The binder, a 71-residue helical minibinder, covered a patch of strands and adjoining loops on a glyoxalase from Gammaproteobacteria. Leucine and phenylalanine side chains lay there among hydroxyl groups and charged residues. Every structure and outcome described here came from a model's prediction, not from an experiment.

Target sequence: MFTIDSFVLYVADIHRSMDFYAKAFDCEPKLLSPTFAALDFADNVKITLKQADFLTPASTVKGGGTEISMPLADKETLENLYEAWTEKGIQFEQAPKESVYGINFLAVDPDGHRIRIFA

Starting binder sequence: LSREIRRYLRLMRDFAARFDDPEFREDFAMLEQYAAAIDGYENHGGPEPVASAEDLLIAMRHVFADAVGQQ

Each candidate was made by swapping binder residues in the running best, initially the starting design.

## Candidate 1

Asp27 went to Asn and Ala51 to Met. Asp27, on helix 2, had hydrogen-bonded to target Ser33 and Thr35, while loop residue Ala51 grazed target Leu32. With both swaps in place, the binder was predicted to fall far short of the running best. It could not be placed reliably on the target. Perhaps those hydroxyls preferred a carboxylate to an amide, though either swap could have been responsible.

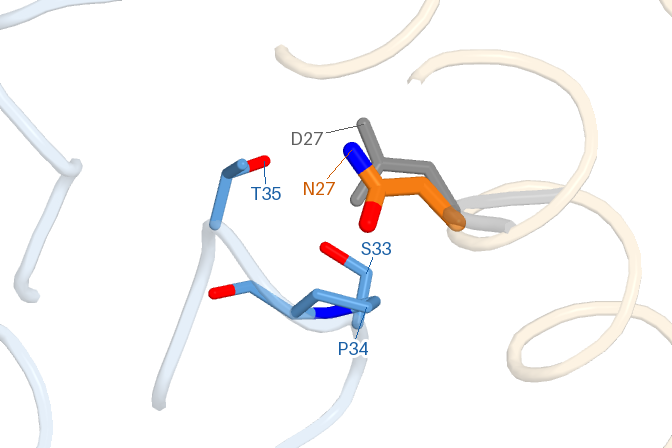
Asp27 to Asn, overlaid on the earlier design's pose, with the old side chain gray, the new orange, and target Ser33, Pro34 and Thr35 blue. In every panel, a dashed line is a polar contact in that particular model; the text counts only contacts that most of the models share.

## Candidate 2

Ala59, on helix 3 against target Leu32 and Phe36, became Leu. Predicted binding deteriorated sharply, and no dependable bound arrangement emerged. Leucine matched these hydrophobic neighbors in chemistry but probably needed more room than they left.

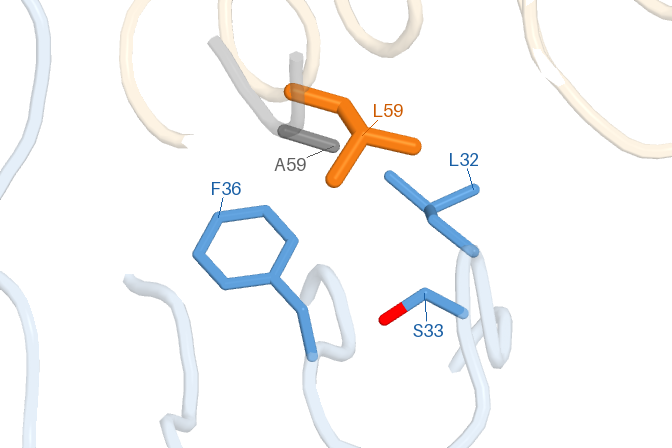
Ala59 to Leu beside target Leu32, Ser33 and Phe36.

## Candidate 3

Glu23 went to Asp on helix 2 and His62 to Glu on helix 3. They had rested against target Phe54 and Phe36, respectively. The computed result was a loss in affinity, with the binder's position uncertain. Shortening one side chain or replacing the other's ring with a charge may have spoiled contact with a phenylalanine.

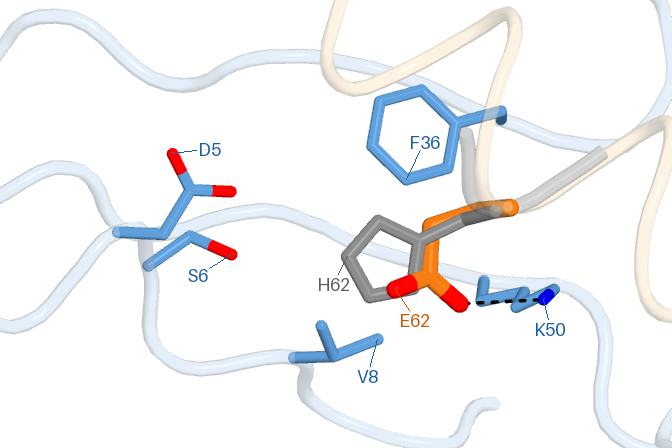
His62 to Glu near target Val8, Phe36 and Lys50.

## Candidate 4

On helix 3, Ile58 went to Phe and Gln70 to Glu. Ile58 had touched target Asp5, Ser6, Phe36 and Lys46, while Gln70 brushed target Phe54 and Thr56. With these swaps in place, modelled binding fell steeply. No convincing complex formed. A rigid ring may have crowded position 58, although its effect was not isolated.

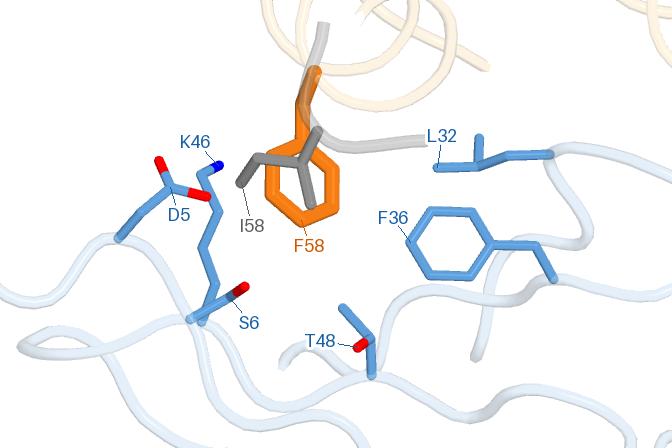
Ile58 to Phe among target Asp5, Ser6, Phe36 and Lys46.

## Candidate 5

Asp55, on helix 3, became Ser. It had touched target Ala38 and formed a salt bridge with target Lys46. The swap loosened the predicted grip and left the binding geometry unresolved. A neutral serine cannot supply that charge pairing, which likely explained the loss.

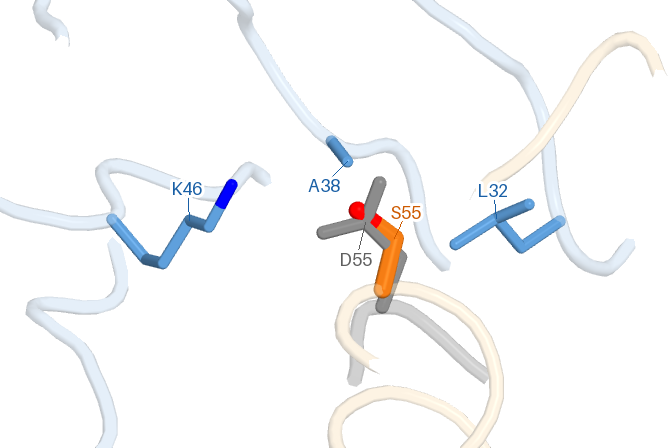
Asp55 to Ser beside target Leu32, Ala38 and Lys46.

## Candidate 6

Ile58, against target Asp5, Ser6, Phe36 and Lys46, became Arg, and Gly69, skimming target Thr56 from late in helix 3, became Asn. Together they made little difference to predicted binding and were not kept. Arg58 formed a salt bridge with target Asp5 but lay against the like-charged target Lys46, so attraction and repulsion may have cancelled. Asn69 leaned on target Thr56.

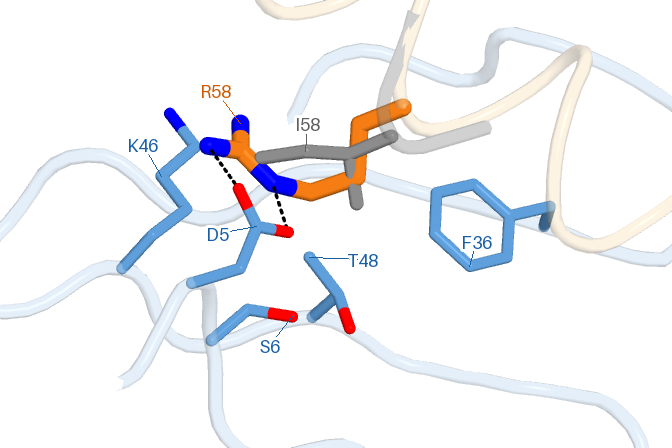
Ile58 to Arg near target Asp5, Phe36 and Lys46.

## Candidate 7

On helix 2, Glu23 went to Gln and Glu26 to Ala. Glu23 had met target Phe54, while Glu26 hardly reached target Pro34. With both in place, the binder was predicted to outbind the running best by a wide margin, and both swaps were carried forward. Gln23 touched target Thr35 as well as Phe54, Ala26 remained peripheral, and binder Ile58 lost contact with target Lys46. A neutral amide may have been easier to bury, or removing two acids may have eased repulsion around binder Asp27. Neither swap could be credited alone.

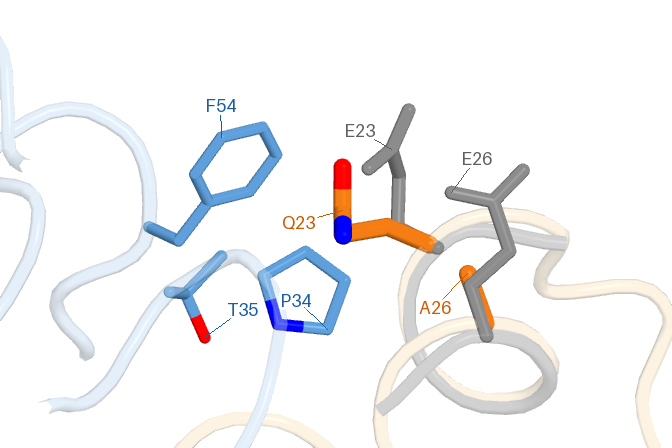
Glu23 to Gln and Glu26 to Ala beside target Pro34, Thr35 and Phe54.

## Candidate 8

Gln70, now resting on target Thr56, became Arg. Predicted binding held about steady, so Gln stayed. Arg70 added a hydrogen bond to the backbone of target Phe54, and binder His62 gained one to target Lys50, while binder Tyr34 lost packing against target Leu31. The extra bonds brought no evident net benefit.

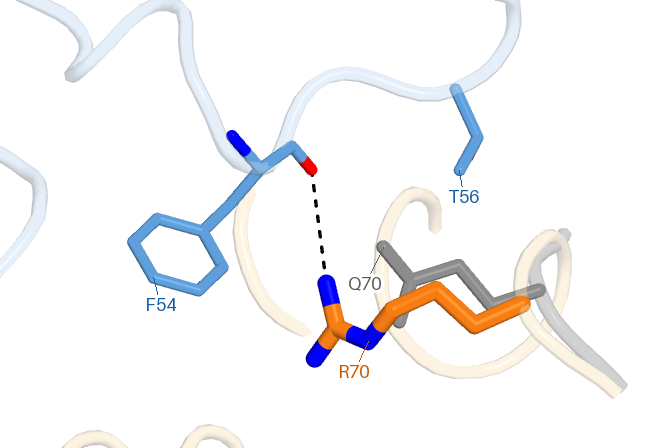
Gln70 to Arg near target Phe54 and Thr56.

## Candidate 9

Asp27, the partner of target Ser33 and Thr35, became Leu, and Ala51, just reaching target Leu32, became Ile. The calculation returned a large loss in affinity and no trustworthy placement. Leucine's side chain cannot form hydrogen bonds, a plausible cause, though Ile51 may have contributed.

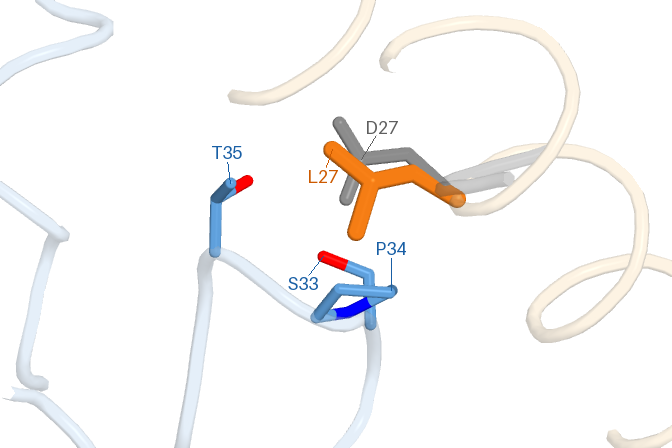
Asp27 to Leu, overlaid on the earlier design's pose, with target Ser33, Pro34 and Thr35.

## Candidate 10

Gln23, against target Thr35 and Phe54, returned to Glu, and Ala59, against target Leu32 and Phe36, became Met. With this pair in place, predicted binding fell heavily, leaving the interface undefined. Methionine probably crowded position 59, as suspected for leucine, and the restored charge may have added to the cost.

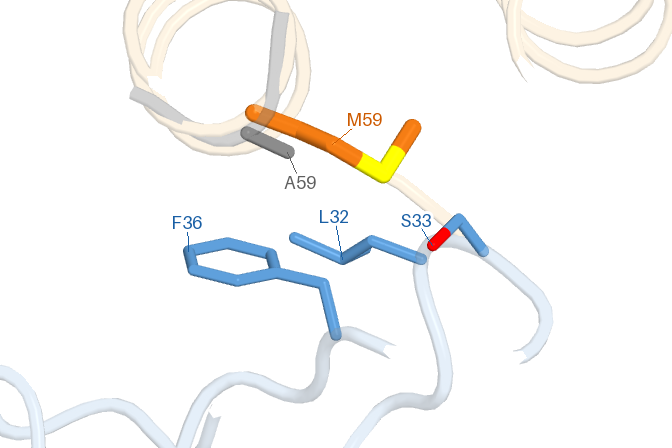
Ala59 to Met beside target Leu32, Ser33 and Phe36.

## Candidate 11

Tyr34, on helix 2, became His. It had hydrogen-bonded to the backbone of target Leu31 and lain against both that residue and target Leu32. The predicted grip tightened, making this the running best. His34 kept the backbone bond and the Leu32 contact. Binder Asp55 and Ile58 picked up contacts with target Ala38 and Ser6, respectively, while binder Gln70 lost packing against target Thr56. The smaller ring may have let the helices settle more comfortably.

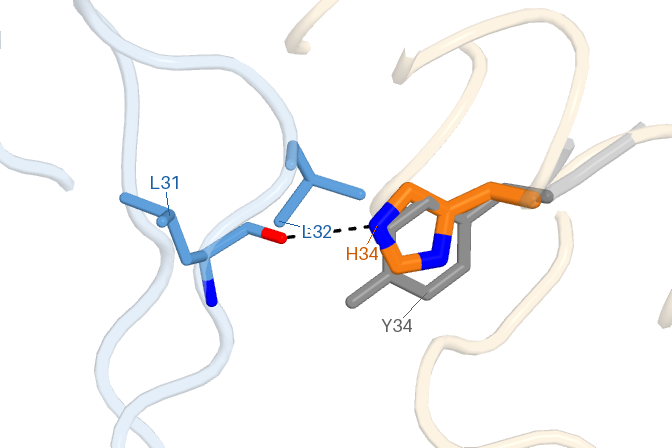
Tyr34 to His beside target Leu31 and Leu32.

## Candidate 12

Asp27, bonded to target Ser33 and Thr35, became Leu, and Ile58, touching target Asp5, Ser6 and Phe36, became His. This binder was predicted to underperform the running best greatly, with no clear docking position. Lost hydrogen bonds, an awkward ring at position 58, or both could have been the cause.

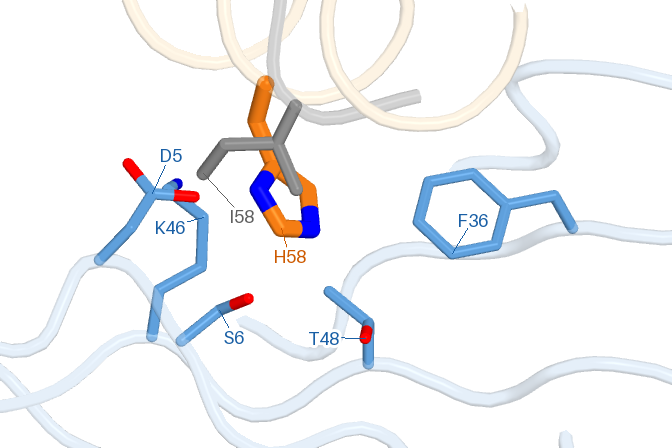
Ile58 to His among target Asp5, Ser6, Phe36 and Lys46.

## Candidate 13

Ala37, on helix 2 without lasting target contact, became Glu, and Gly69, grazing target Thr56, became Asn. Modelled binding deteriorated. Glu37 found no steady partner and Asn69 met Thr56, while binder Val50 and Ile58 lost touch with target Lys30 and Ser6, respectively. The local contacts did not explain the decline.

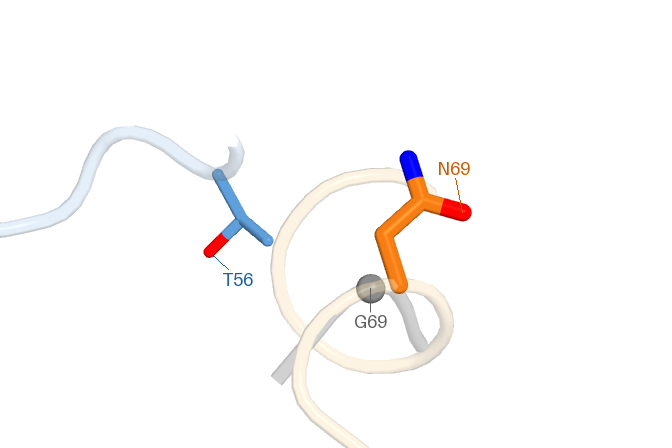
Gly69 to Asn near target Thr56.

## Candidate 14

Asp27 went to Leu and Asp55 to Ala. The first had bonded to target Ser33 and Thr35, the second had paired with target Lys46. Computed affinity showed a severe loss, and the complex could not be modelled with confidence. Removing two polar anchors at once was the likely reason.

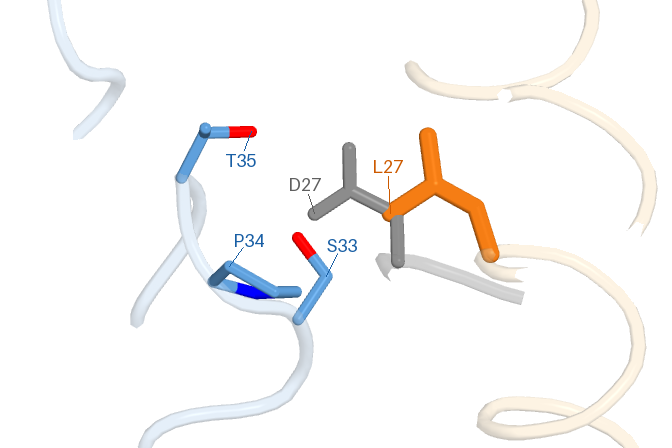
Asp27 to Leu beside target Ser33, Pro34 and Thr35.

## Candidate 15

Asp27, bonded to target Ser33 and Thr35, became Met. Met30, a helical turn away and spanning target Leu31 through Pro34, became Lys. With these in place, predicted binding dropped sharply, and no reliable fit was found. The pair probably sacrificed hydrogen bonds while putting a charge on a largely nonpolar patch.

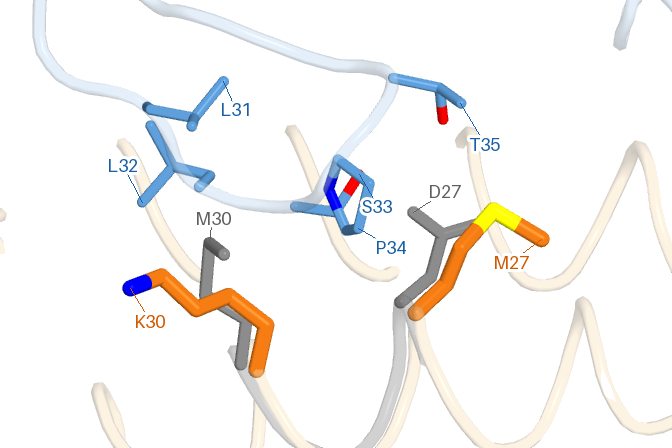
Asp27 to Met and Met30 to Lys along target Leu31 through Thr35.

## Candidate 16

On helix 3, Val63 went to Trp and Asp66 to Glu. Val63 had skimmed the surface around target Phe36, while Asp66 engaged target Lys50, Phe54, Leu55 and Thr56. The predicted grip loosened greatly. Trp63 made no lasting contact, and Glu66 kept the Lys50 salt bridge and a Thr56 hydrogen bond but left Phe54 and Leu55. Binder Asp27 and Ile58 also lost contacts, suggesting that added bulk had shifted the interface.

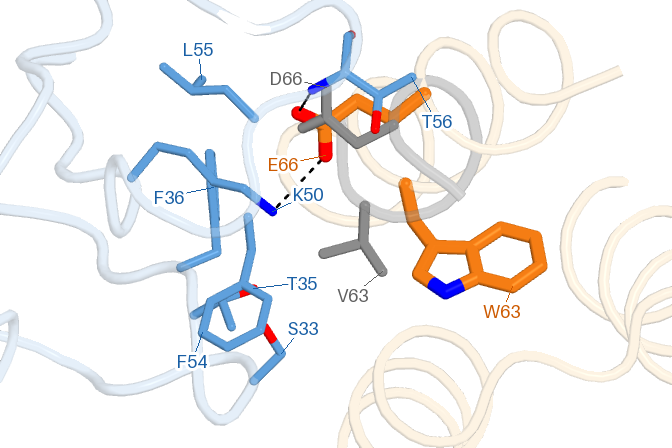
Val63 to Trp and Asp66 to Glu near target Phe36, Lys50, Phe54 and Thr56.

## Candidate 17

The binder's Leu31, on helix 2 against target Leu32 and Ser33, became Phe. This neither clearly helped nor hurt predicted binding, so Leu stayed. Phe31 kept both contacts, and binder Val63 came against target Phe36. There was apparently room for either hydrophobic side chain.

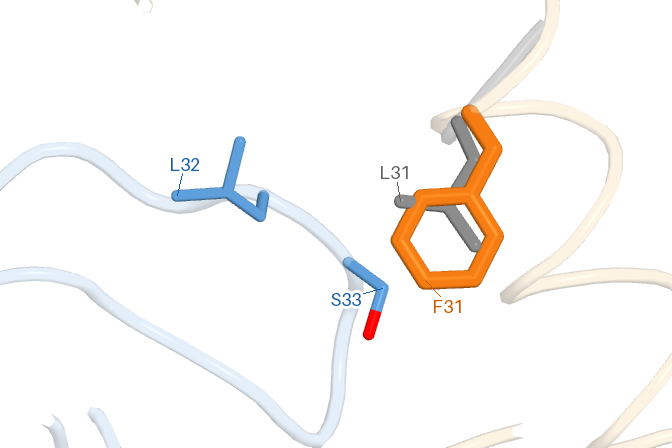
Binder Leu31 to Phe beside target Leu32 and Ser33.

## The overall best

Candidate 11 ranked highest, carrying Glu23 to Gln, Glu26 to Ala and Tyr34 to His. It was predicted to bind far better than the start, with a confidently modelled interface.

Final binder sequence: LSREIRRYLRLMRDFAARFDDPQFRADFAMLEQHAAAIDGYENHGGPEPVASAEDLLIAMRHVFADAVGQQ

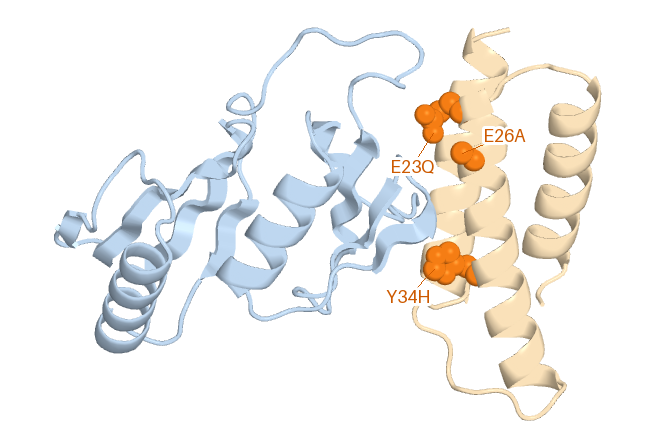
The final complex, with the target pale blue, the binder pale orange and side chains that differ from the start as orange spheres.

## What the predictions favored

On helix 2, the predictions favored Asp27 facing target Ser33 and Thr35. Every candidate replacing it fared far worse, though each carried a second swap. They also favored the neutral pair Gln23 and Ala26, hydrophobic residues at 30 and 31 over target Leu32, and His34 bonding to the target backbone.

On helix 3, they favored a small Ala59 against target Leu32 and Phe36, Asp55 opposite target Lys46, and Ile at 58, where Arg appeared tolerable. The best design also kept His62 on target Phe36, Asp66 paired with target Lys50, and the untested Arg61 paired with target Asp5.

The clearest things to avoid were bulk at 59 and loss of the acids at 27 and 55. On the weaker evidence of paired swaps, the predictions also disfavored rings at 58, Lys at 30, Glu at 62, and enlarging 63 and 66 together.